# Swaps in a minibinder against an AraC effector-binding domain

A leucine on a surface loop marks this site, offering a binder both a nonpolar side chain and a stretch of backbone for hydrogen bonding, with a charged helix just beyond. It belongs to the target, an AraC effector-binding domain-containing protein from Bacillota.

Target sequence: MISTRIETKEAFRMIGFKATLSEGGAVHAPDYSPLKTAFFKSTLENGSMASLRPLSESPYGFAAIAQEDGKVLYVAGVQSAKPLPDSAGEVLFPGGQYLVLSGQGGLSRLAFDRLEDEAFGGILNEDYEYVYTGHPVAEVLTNGNPMDAEVEVWVPVGKRDAD

Starting minibinder, 74 residues: MTEEELEEIGLSEEDKEELRKMMDNPEVRAIAKTMKILKKEGPPKKDVEKLKSLPYSDPEAIEKVKKIIDRVLL

This is the structural model for those sequences.
Amino acid sequence: MISTRIETKEAFRMIGFKATLSEGGAVHAPDYSPLKTAFFKSTLENGSMASLRPLSESPYGFAAIAQEDGKVLYVAGVQSAKPLPDSAGEVLFPGGQYLVLSGQGGLSRLAFDRLEDEAFGGILNEDYEYVYTGHPVAEVLTNGNPMDAEVEVWVPVGKRDAD
Amino acid sequence: MTEEELEEIGLSEEDKEELRKMMDNPEVRAIAKTMKILKKEGPPKKDVEKLKSLPYSDPEAIEKVKKIIDRVLL
């Protein structure tokens, strides 16, 4: 079951490694899923994620979708305010309101995809009182188990202008 | 994965037995748990096809599981 709420969050920072999902376009698209999966697995296999774990300041697993320089990037990493390791990048999540979608599934990739489909293909329509701001979207694994996942997607939003 | 969870998927007895034989494979366990969720929530075809197309490590085991997915979710 997917549940949703609006939360106010303080600004936070993710550090991690970035891959290009698209040279342009939307932050959510069906063809991103195998790219996200392959990239995340590569960060586990090559030791990149293990190098970040000591810097983590959250028990949750983190990935992000961000738009930078006209590209759509996927970021695999950790929540951290600590100094950036060599070759790692950062993603800044502003303080403010987020549409938070919660769900569960066996495979975390499918669980996240279903939440993102609901957010961008359903909830965030022209009649909804909030709009996506264009700031980074977080994929959050809350139970540490990507094979029997409990997940959230955090979408930064703002109130739709009346005029 | 419990016997109650297997019953929730709606598997034939033959498919349950075949799946049990593969439950030491963590990807198979993850797929079985995903099938439970998709069955309960009424799966869109796109979610079933995505489950089948993800890059798994053990292609021989996964081909057997894909046949079970087809019988139960499609």

All structures and effects on binding here are computed, not measured, and reflect how a structure prediction model judges the interface.

In the starting model, the binder's helix 3 lies against the target's L107 loop and reaches target L110, R114, M147 and D148. Binder helix 4 faces target D113, R114 and D117, and the loop after it meets target T37, K41, L107 and R109. Each step changes the binder and is compared with the working design, the best one so far.

## Step 1: S to D at position 57

Swapping S to D at position 57 sharply decreases predicted affinity. Binder S57, in the loop after helix 4, only grazes target K41. An aspartate could in principle pair with that lysine, but the variant cannot be docked with confidence, so no new contacts explain the loss. S57 stays.

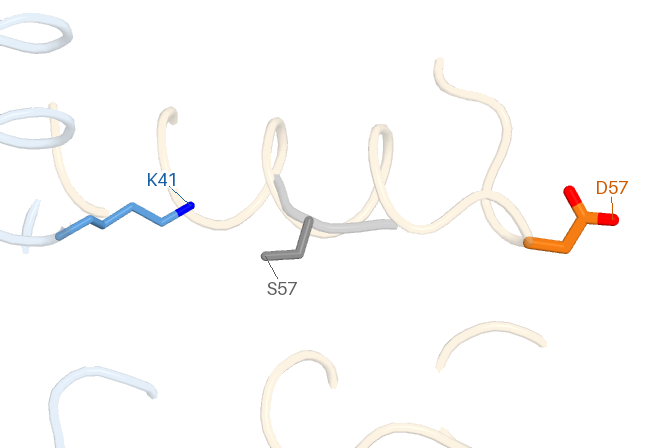
S to D at position 57 near target K41, overlaid on the earlier pose, with the old side chain gray, the new one orange and target residues blue. Each close-up shows one of several predicted models, with close polar atoms joined by dashes; only those that persist from model to model count as bonds in the text.

## Step 2: K to D at position 33, D to S at position 47

Together, K to D at position 33 and D to S at position 47 are predicted to impair binding severely. Binder K33 on helix 3 forms a salt bridge with target D148, as binder D47 on helix 4 does with target R114. The swaps remove both charge matches and may set acid against acid at position 33. No reliable pose emerges, and this step alone cannot divide the blame. Neither swap is kept.

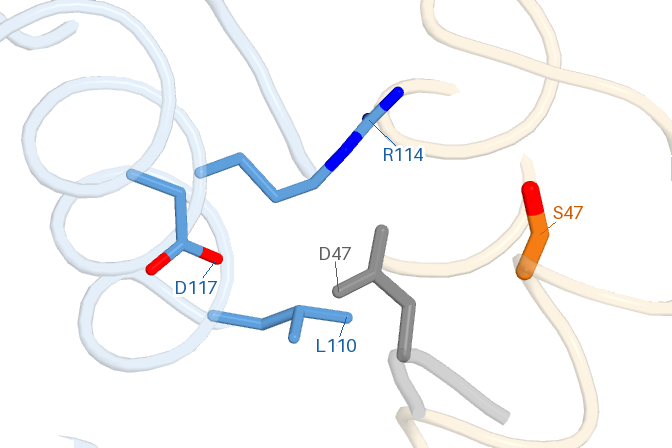
D to S at position 47, overlaid on the earlier pose, with target L110, R114 and D117.

## Step 3: D to S at position 47

With D to S at position 47 alone, predicted affinity decreases. Serine removes a like charge near target D117 but gives up the salt bridge to target R114, and the binder's placement becomes uncertain. The attraction seems to outweigh the repulsion, so D47 remains. The loss is smaller than in step 2, suggesting that the swap at position 33 adds damage there.

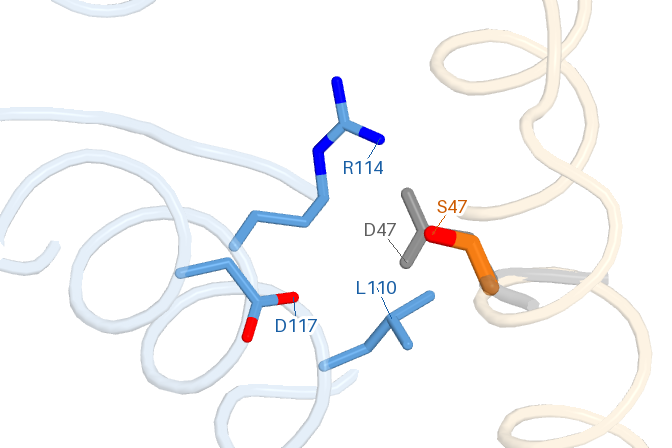
D to S at position 47 beside target L110, R114 and D117.

## Step 4: E to Q at position 27

A large decrease in predicted affinity follows E to Q at position 27. Binder E27 on helix 3 only brushes target K41 and M147, yet its neutral counterpart leaves the model unsure of the complex. Such light contacts do not explain so large an effect, though a longer-range attraction to the lysine may matter. The swap is dropped.

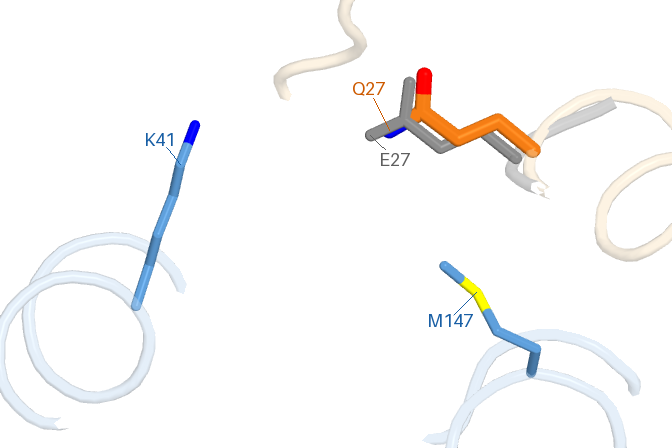
E to Q at position 27 with target K41 and M147.

## Step 5: D to P at position 47

D to P at position 47 is predicted to impair binding greatly. Like serine, proline cannot replace the salt bridge to target R114, and no dependable pose results. Proline also lacks a backbone amide hydrogen and may distort helix 4, which could be why it fares worse than serine. The working design is unchanged.

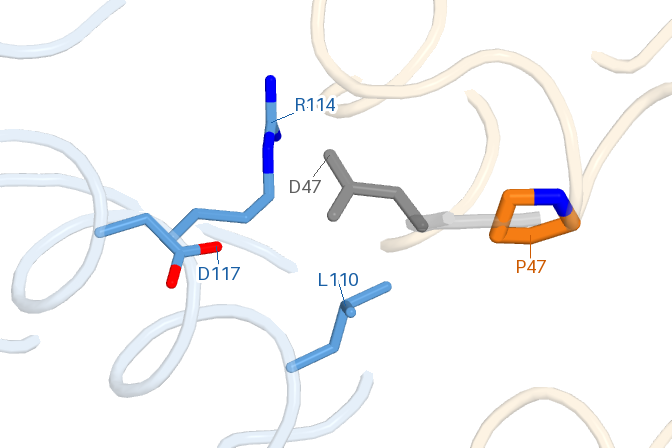
D to P at position 47, overlaid on the earlier pose, near target L110, R114 and D117.

## Step 6: L to G at position 38

Predicted affinity decreases steeply with L to G at position 38. Binder L38 on helix 3 rests against target L110 and R114, while the glycine variant has no trustworthy placement. Removing the side chain probably leaves a gap in the nonpolar packing, and glycine may loosen the helix too. L38 is retained.

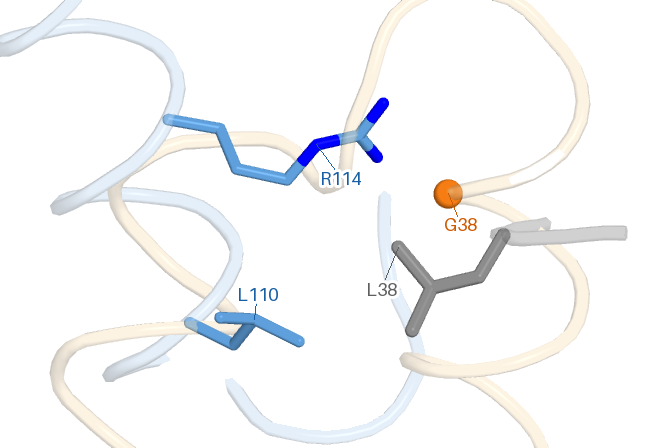
L to G at position 38, overlaid on the earlier pose, with target L110 and R114.

## Step 7: K to R at position 50

K to R at position 50 greatly increases predicted affinity. On helix 4, the lysine lies against target S33, L110 and D113 and forms a salt bridge with D113. Arginine keeps the packing with L110 and D113 and now pairs with target D117. Its longer reach and broad guanidinium group probably suit these acids, which sit about a helical turn apart. Although binder E41 loses its hydrogen bond to the backbone of target M1, R50 enters the working design.

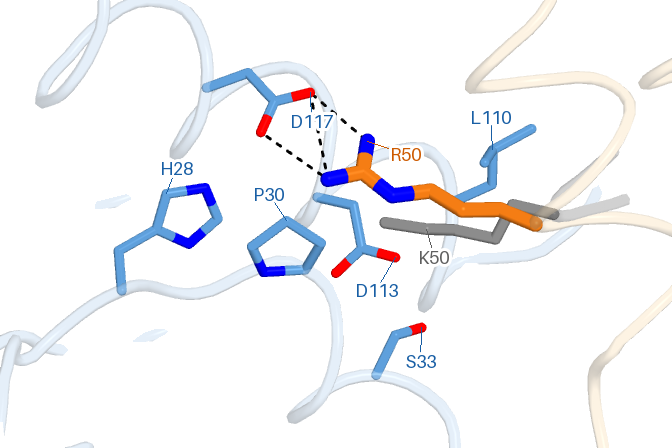
K to R at position 50 among target residues including S33, L110, D113 and D117.

## Step 8: K to Q at position 46

Changing K to Q at position 46 is predicted to impair binding badly. The salt bridge from this helix 4 residue to target D117 becomes a hydrogen bond, and elsewhere binder S57 loses a hydrogen bond to target K41. Glutamine still reaches the aspartate, which suggests that the positive charge is what counts. K46 stays.

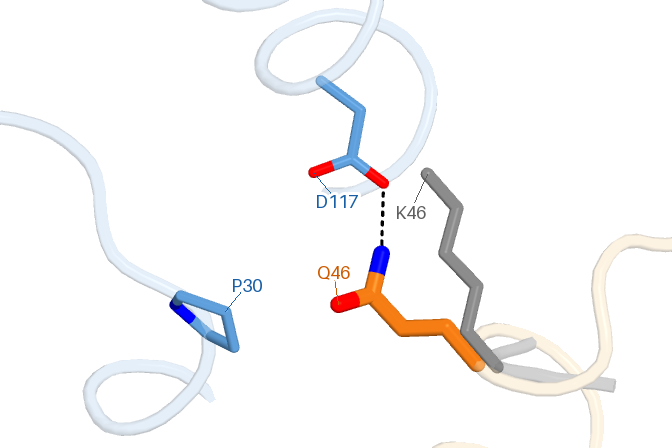
K to Q at position 46 with target P30 and D117.

## Step 9: R to K at position 50, L to V at position 54

Combining R to K at position 50 with L to V at position 54 brings a large decrease in predicted affinity. Binder R50 pairs with target D117, and binder L54, in the loop, leans on target S33 and R109. Both replacements are shorter and may fall short of these partners, but the modelled complex is too uncertain to tell, and valine's own effect is not isolated. Both are discarded.

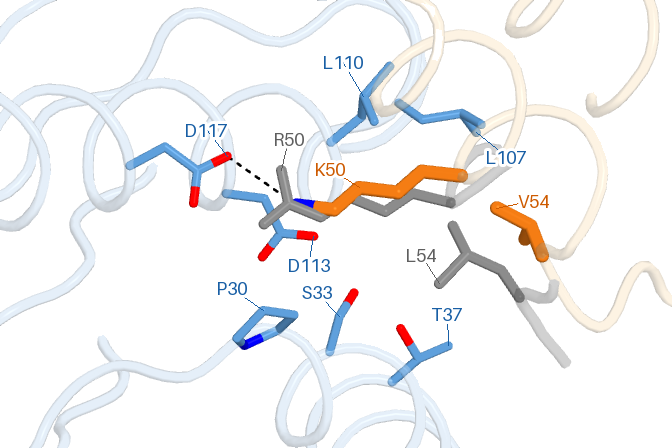
R to K at position 50 and L to V at position 54, with target residues including S33, T37, L110, D113 and D117.

## Step 10: P to Y at position 43, P to K at position 44

P to Y at position 43 and P to K at position 44 are jointly predicted to improve binding. Neither proline, in the loop between helices 3 and 4, has a lasting contact with the target. Afterwards, binder Y43 merely skims target R114, and binder K44 finds no steady partner.

The gains appear next door: the backbone of binder G42 hydrogen-bonds to target R114, and binder E41 regains its bond to the backbone of target M1. Replacing the rigid prolines may let the loop settle against the target. Both swaps carry forward, and neither can be credited alone.

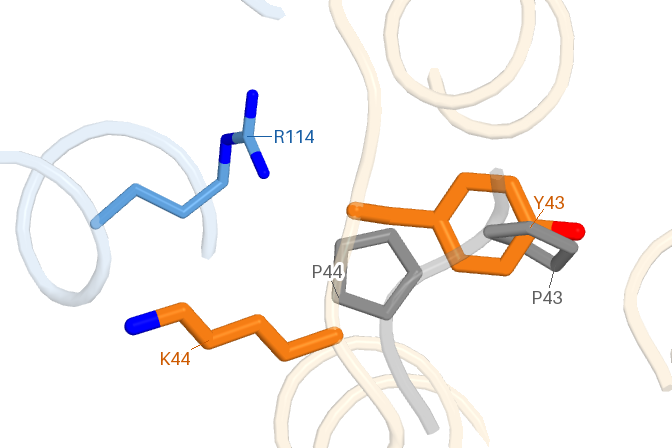
P to Y at position 43 and P to K at position 44, with target R114.

## Step 11: E to A at position 18

Predicted affinity is essentially unchanged by E to A at position 18. Neither side chain engages the target from this spot on helix 2, which fits the neutral result. The working design keeps E18.

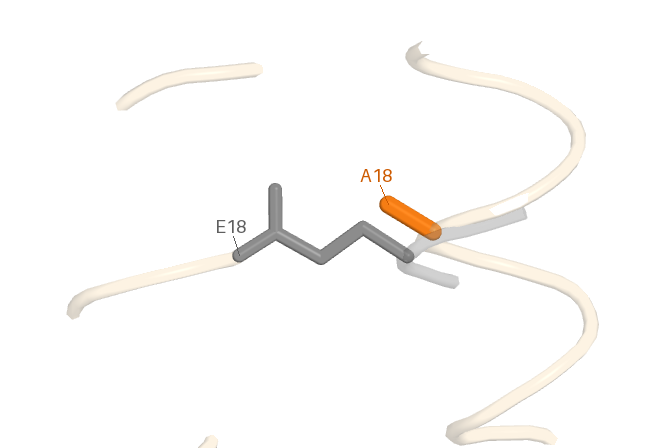
E to A at position 18, with no target residue near enough to draw.

## Step 12: E to W at position 27

E to W at position 27 decreases predicted affinity. In the current working design, binder E27 makes a salt bridge with target K41. Tryptophan trades it for packing against target L107 and M147, and binder L54 picks up contact with target T37. The added packing apparently does not repay the lost charge, a reading that also fits glutamine in step 4. E27 remains.

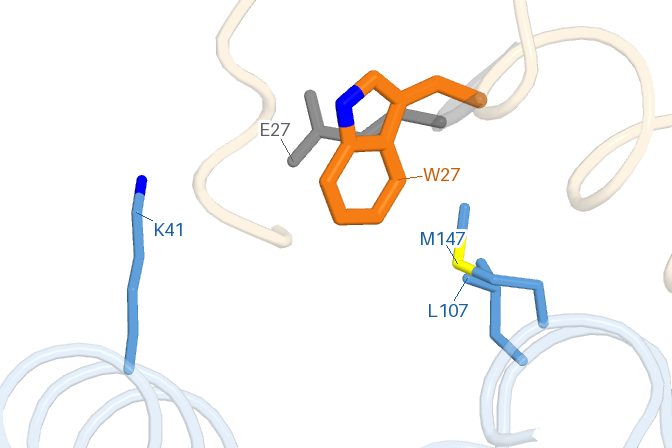
E to W at position 27 with target K41, L107 and M147.

## Step 13: R to K at position 50, P to L at position 55

R to K at position 50 with P to L at position 55 is predicted to impair binding heavily. By now binder R50 bridges both target D113 and D117. Binder P55, in the loop, sits against target P34 and T37, and its backbone hydrogen-bonds to target K41. Leucine might relax that loop's shape, but the variant yields no credible pose, and the lysine could account for the loss by itself. Neither swap is adopted.

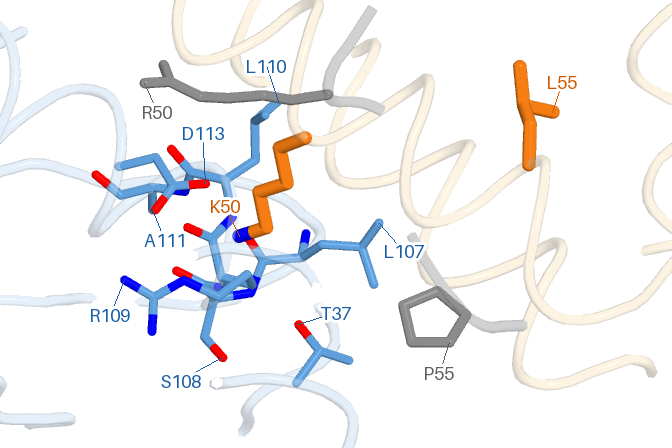
R to K at position 50 and P to L at position 55, overlaid on the earlier pose, with target residues including T37, L107, R109, L110 and D113.

## Step 14: T to S at position 34

T to S at position 34 leaves predicted affinity about level. Either residue can hydrogen-bond from helix 3 to the backbone of target L107. With serine, packing against target L110 is lost both here and at binder R50, at little apparent cost, so the hydroxyl seems to be the useful part. T34 stays in place.

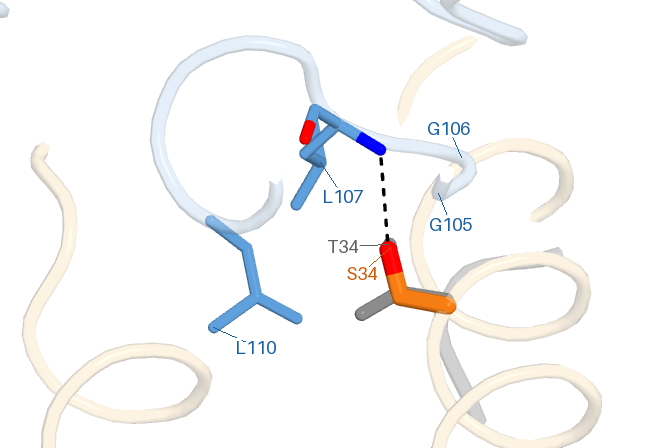
T to S at position 34 beside target G105, G106, L107 and L110.

## Step 15: S to D at position 57

Made on the current working design, S to D at position 57 increases predicted affinity. A glancing contact with target K41 becomes a salt bridge, despite the like charge of target E45 nearby, and binder L54 gains packing against target S33. D57 carries forward.

The same swap is strongly unfavorable in step 1. The binder has since acquired Y43, K44 and R50, which may secure the pose enough for the aspartate to meet its partner.

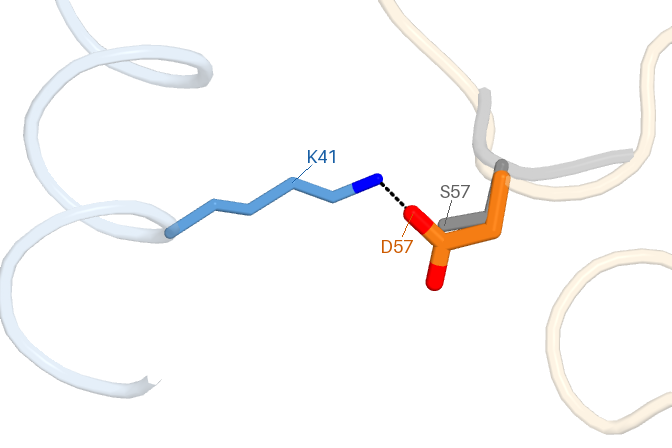
S to D at position 57 with target K41.

## Step 16: R to K at position 50

On its own, R to K at position 50 sharply decreases predicted affinity. Lysine keeps the salt bridge to target D113 and the packing against L110, and adds a hydrogen bond to target S33, but the bridge to target D117 is gone. Packing also disappears between binder I37 and target Q104, and between binder K46 and target D117. This mirrors step 7 and suggests that positive charge is not enough without arginine's reach. R50 is retained.

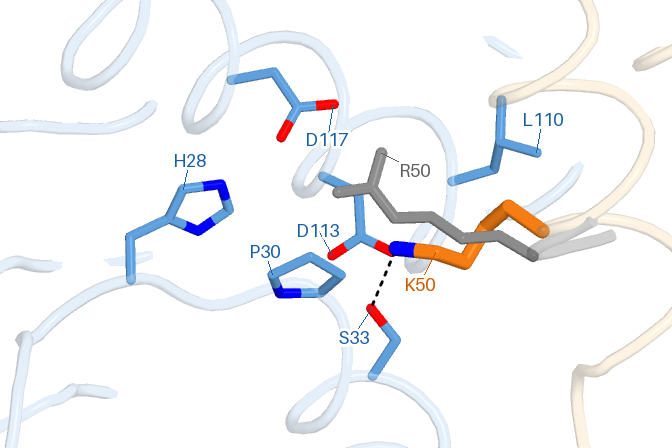
R to K at position 50 among target residues including S33, L110, D113 and D117.

## Step 17: L to E at position 38

L to E at position 38 is predicted to impair binding severely. Binder L38 lies against target L110 and R114, and although glutamate might pair with the arginine, the model cannot place this variant reliably. As with glycine, the likely cost is lost nonpolar packing, perhaps compounded here by a partly buried charge. The swap is set aside.

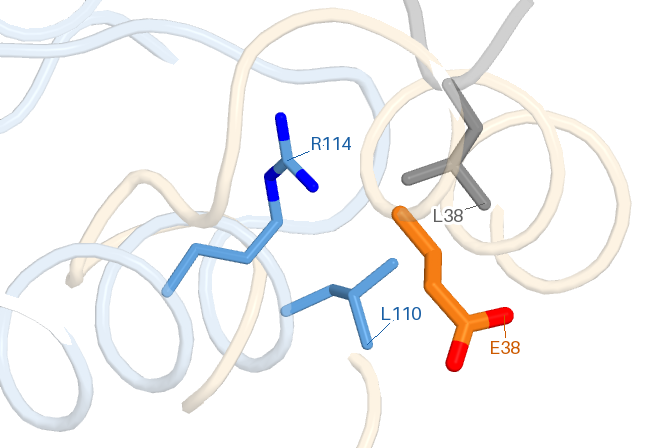
L to E at position 38, overlaid on the earlier pose, with target L110 and R114.

## The resulting design

The best design overall comes from step 15. It carries P to Y at position 43, P to K at position 44, K to R at position 50 and S to D at position 57. Its interface is modelled with confidence, and its predicted affinity is far above that of the start.

Final sequence: MTEEELEEIGLSEEDKEELRKMMDNPEVRAIAKTMKILKKEGYKKKDVERLKSLPYDDPEAIEKVKKIIDRVLL

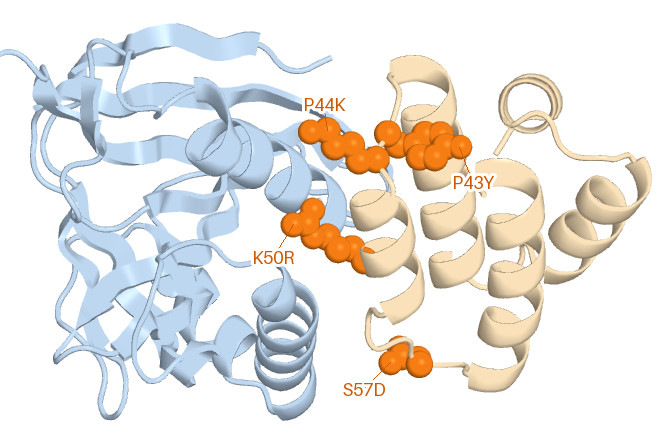
The whole final complex, with the target pale blue, the binder pale orange and the side chains that differ from the start as orange spheres.

## What this target wants from a binder

The predictions favor matching the target's charged helix with binder helix 4: arginine at position 50 for target D113 and D117, lysine at 46 for D117, and aspartate at 47 for R114. On helix 3, they favor leucine at 38 against target L110 and R114, and accept either threonine or serine at 34 for the backbone of target L107. Target K41 is best met by acids at binder positions 27 and 57, though the latter helps only with the other retained swaps present.

Tyrosine and lysine are favored as a pair over the prolines at binder positions 43 and 44. Binder K33, L54 and P55 also line the interface and look worth keeping, although none is changed alone.

The predictions argue against lysine at position 50, against removing the charge at 27, 46 or 47, and against glycine or an acid at 38.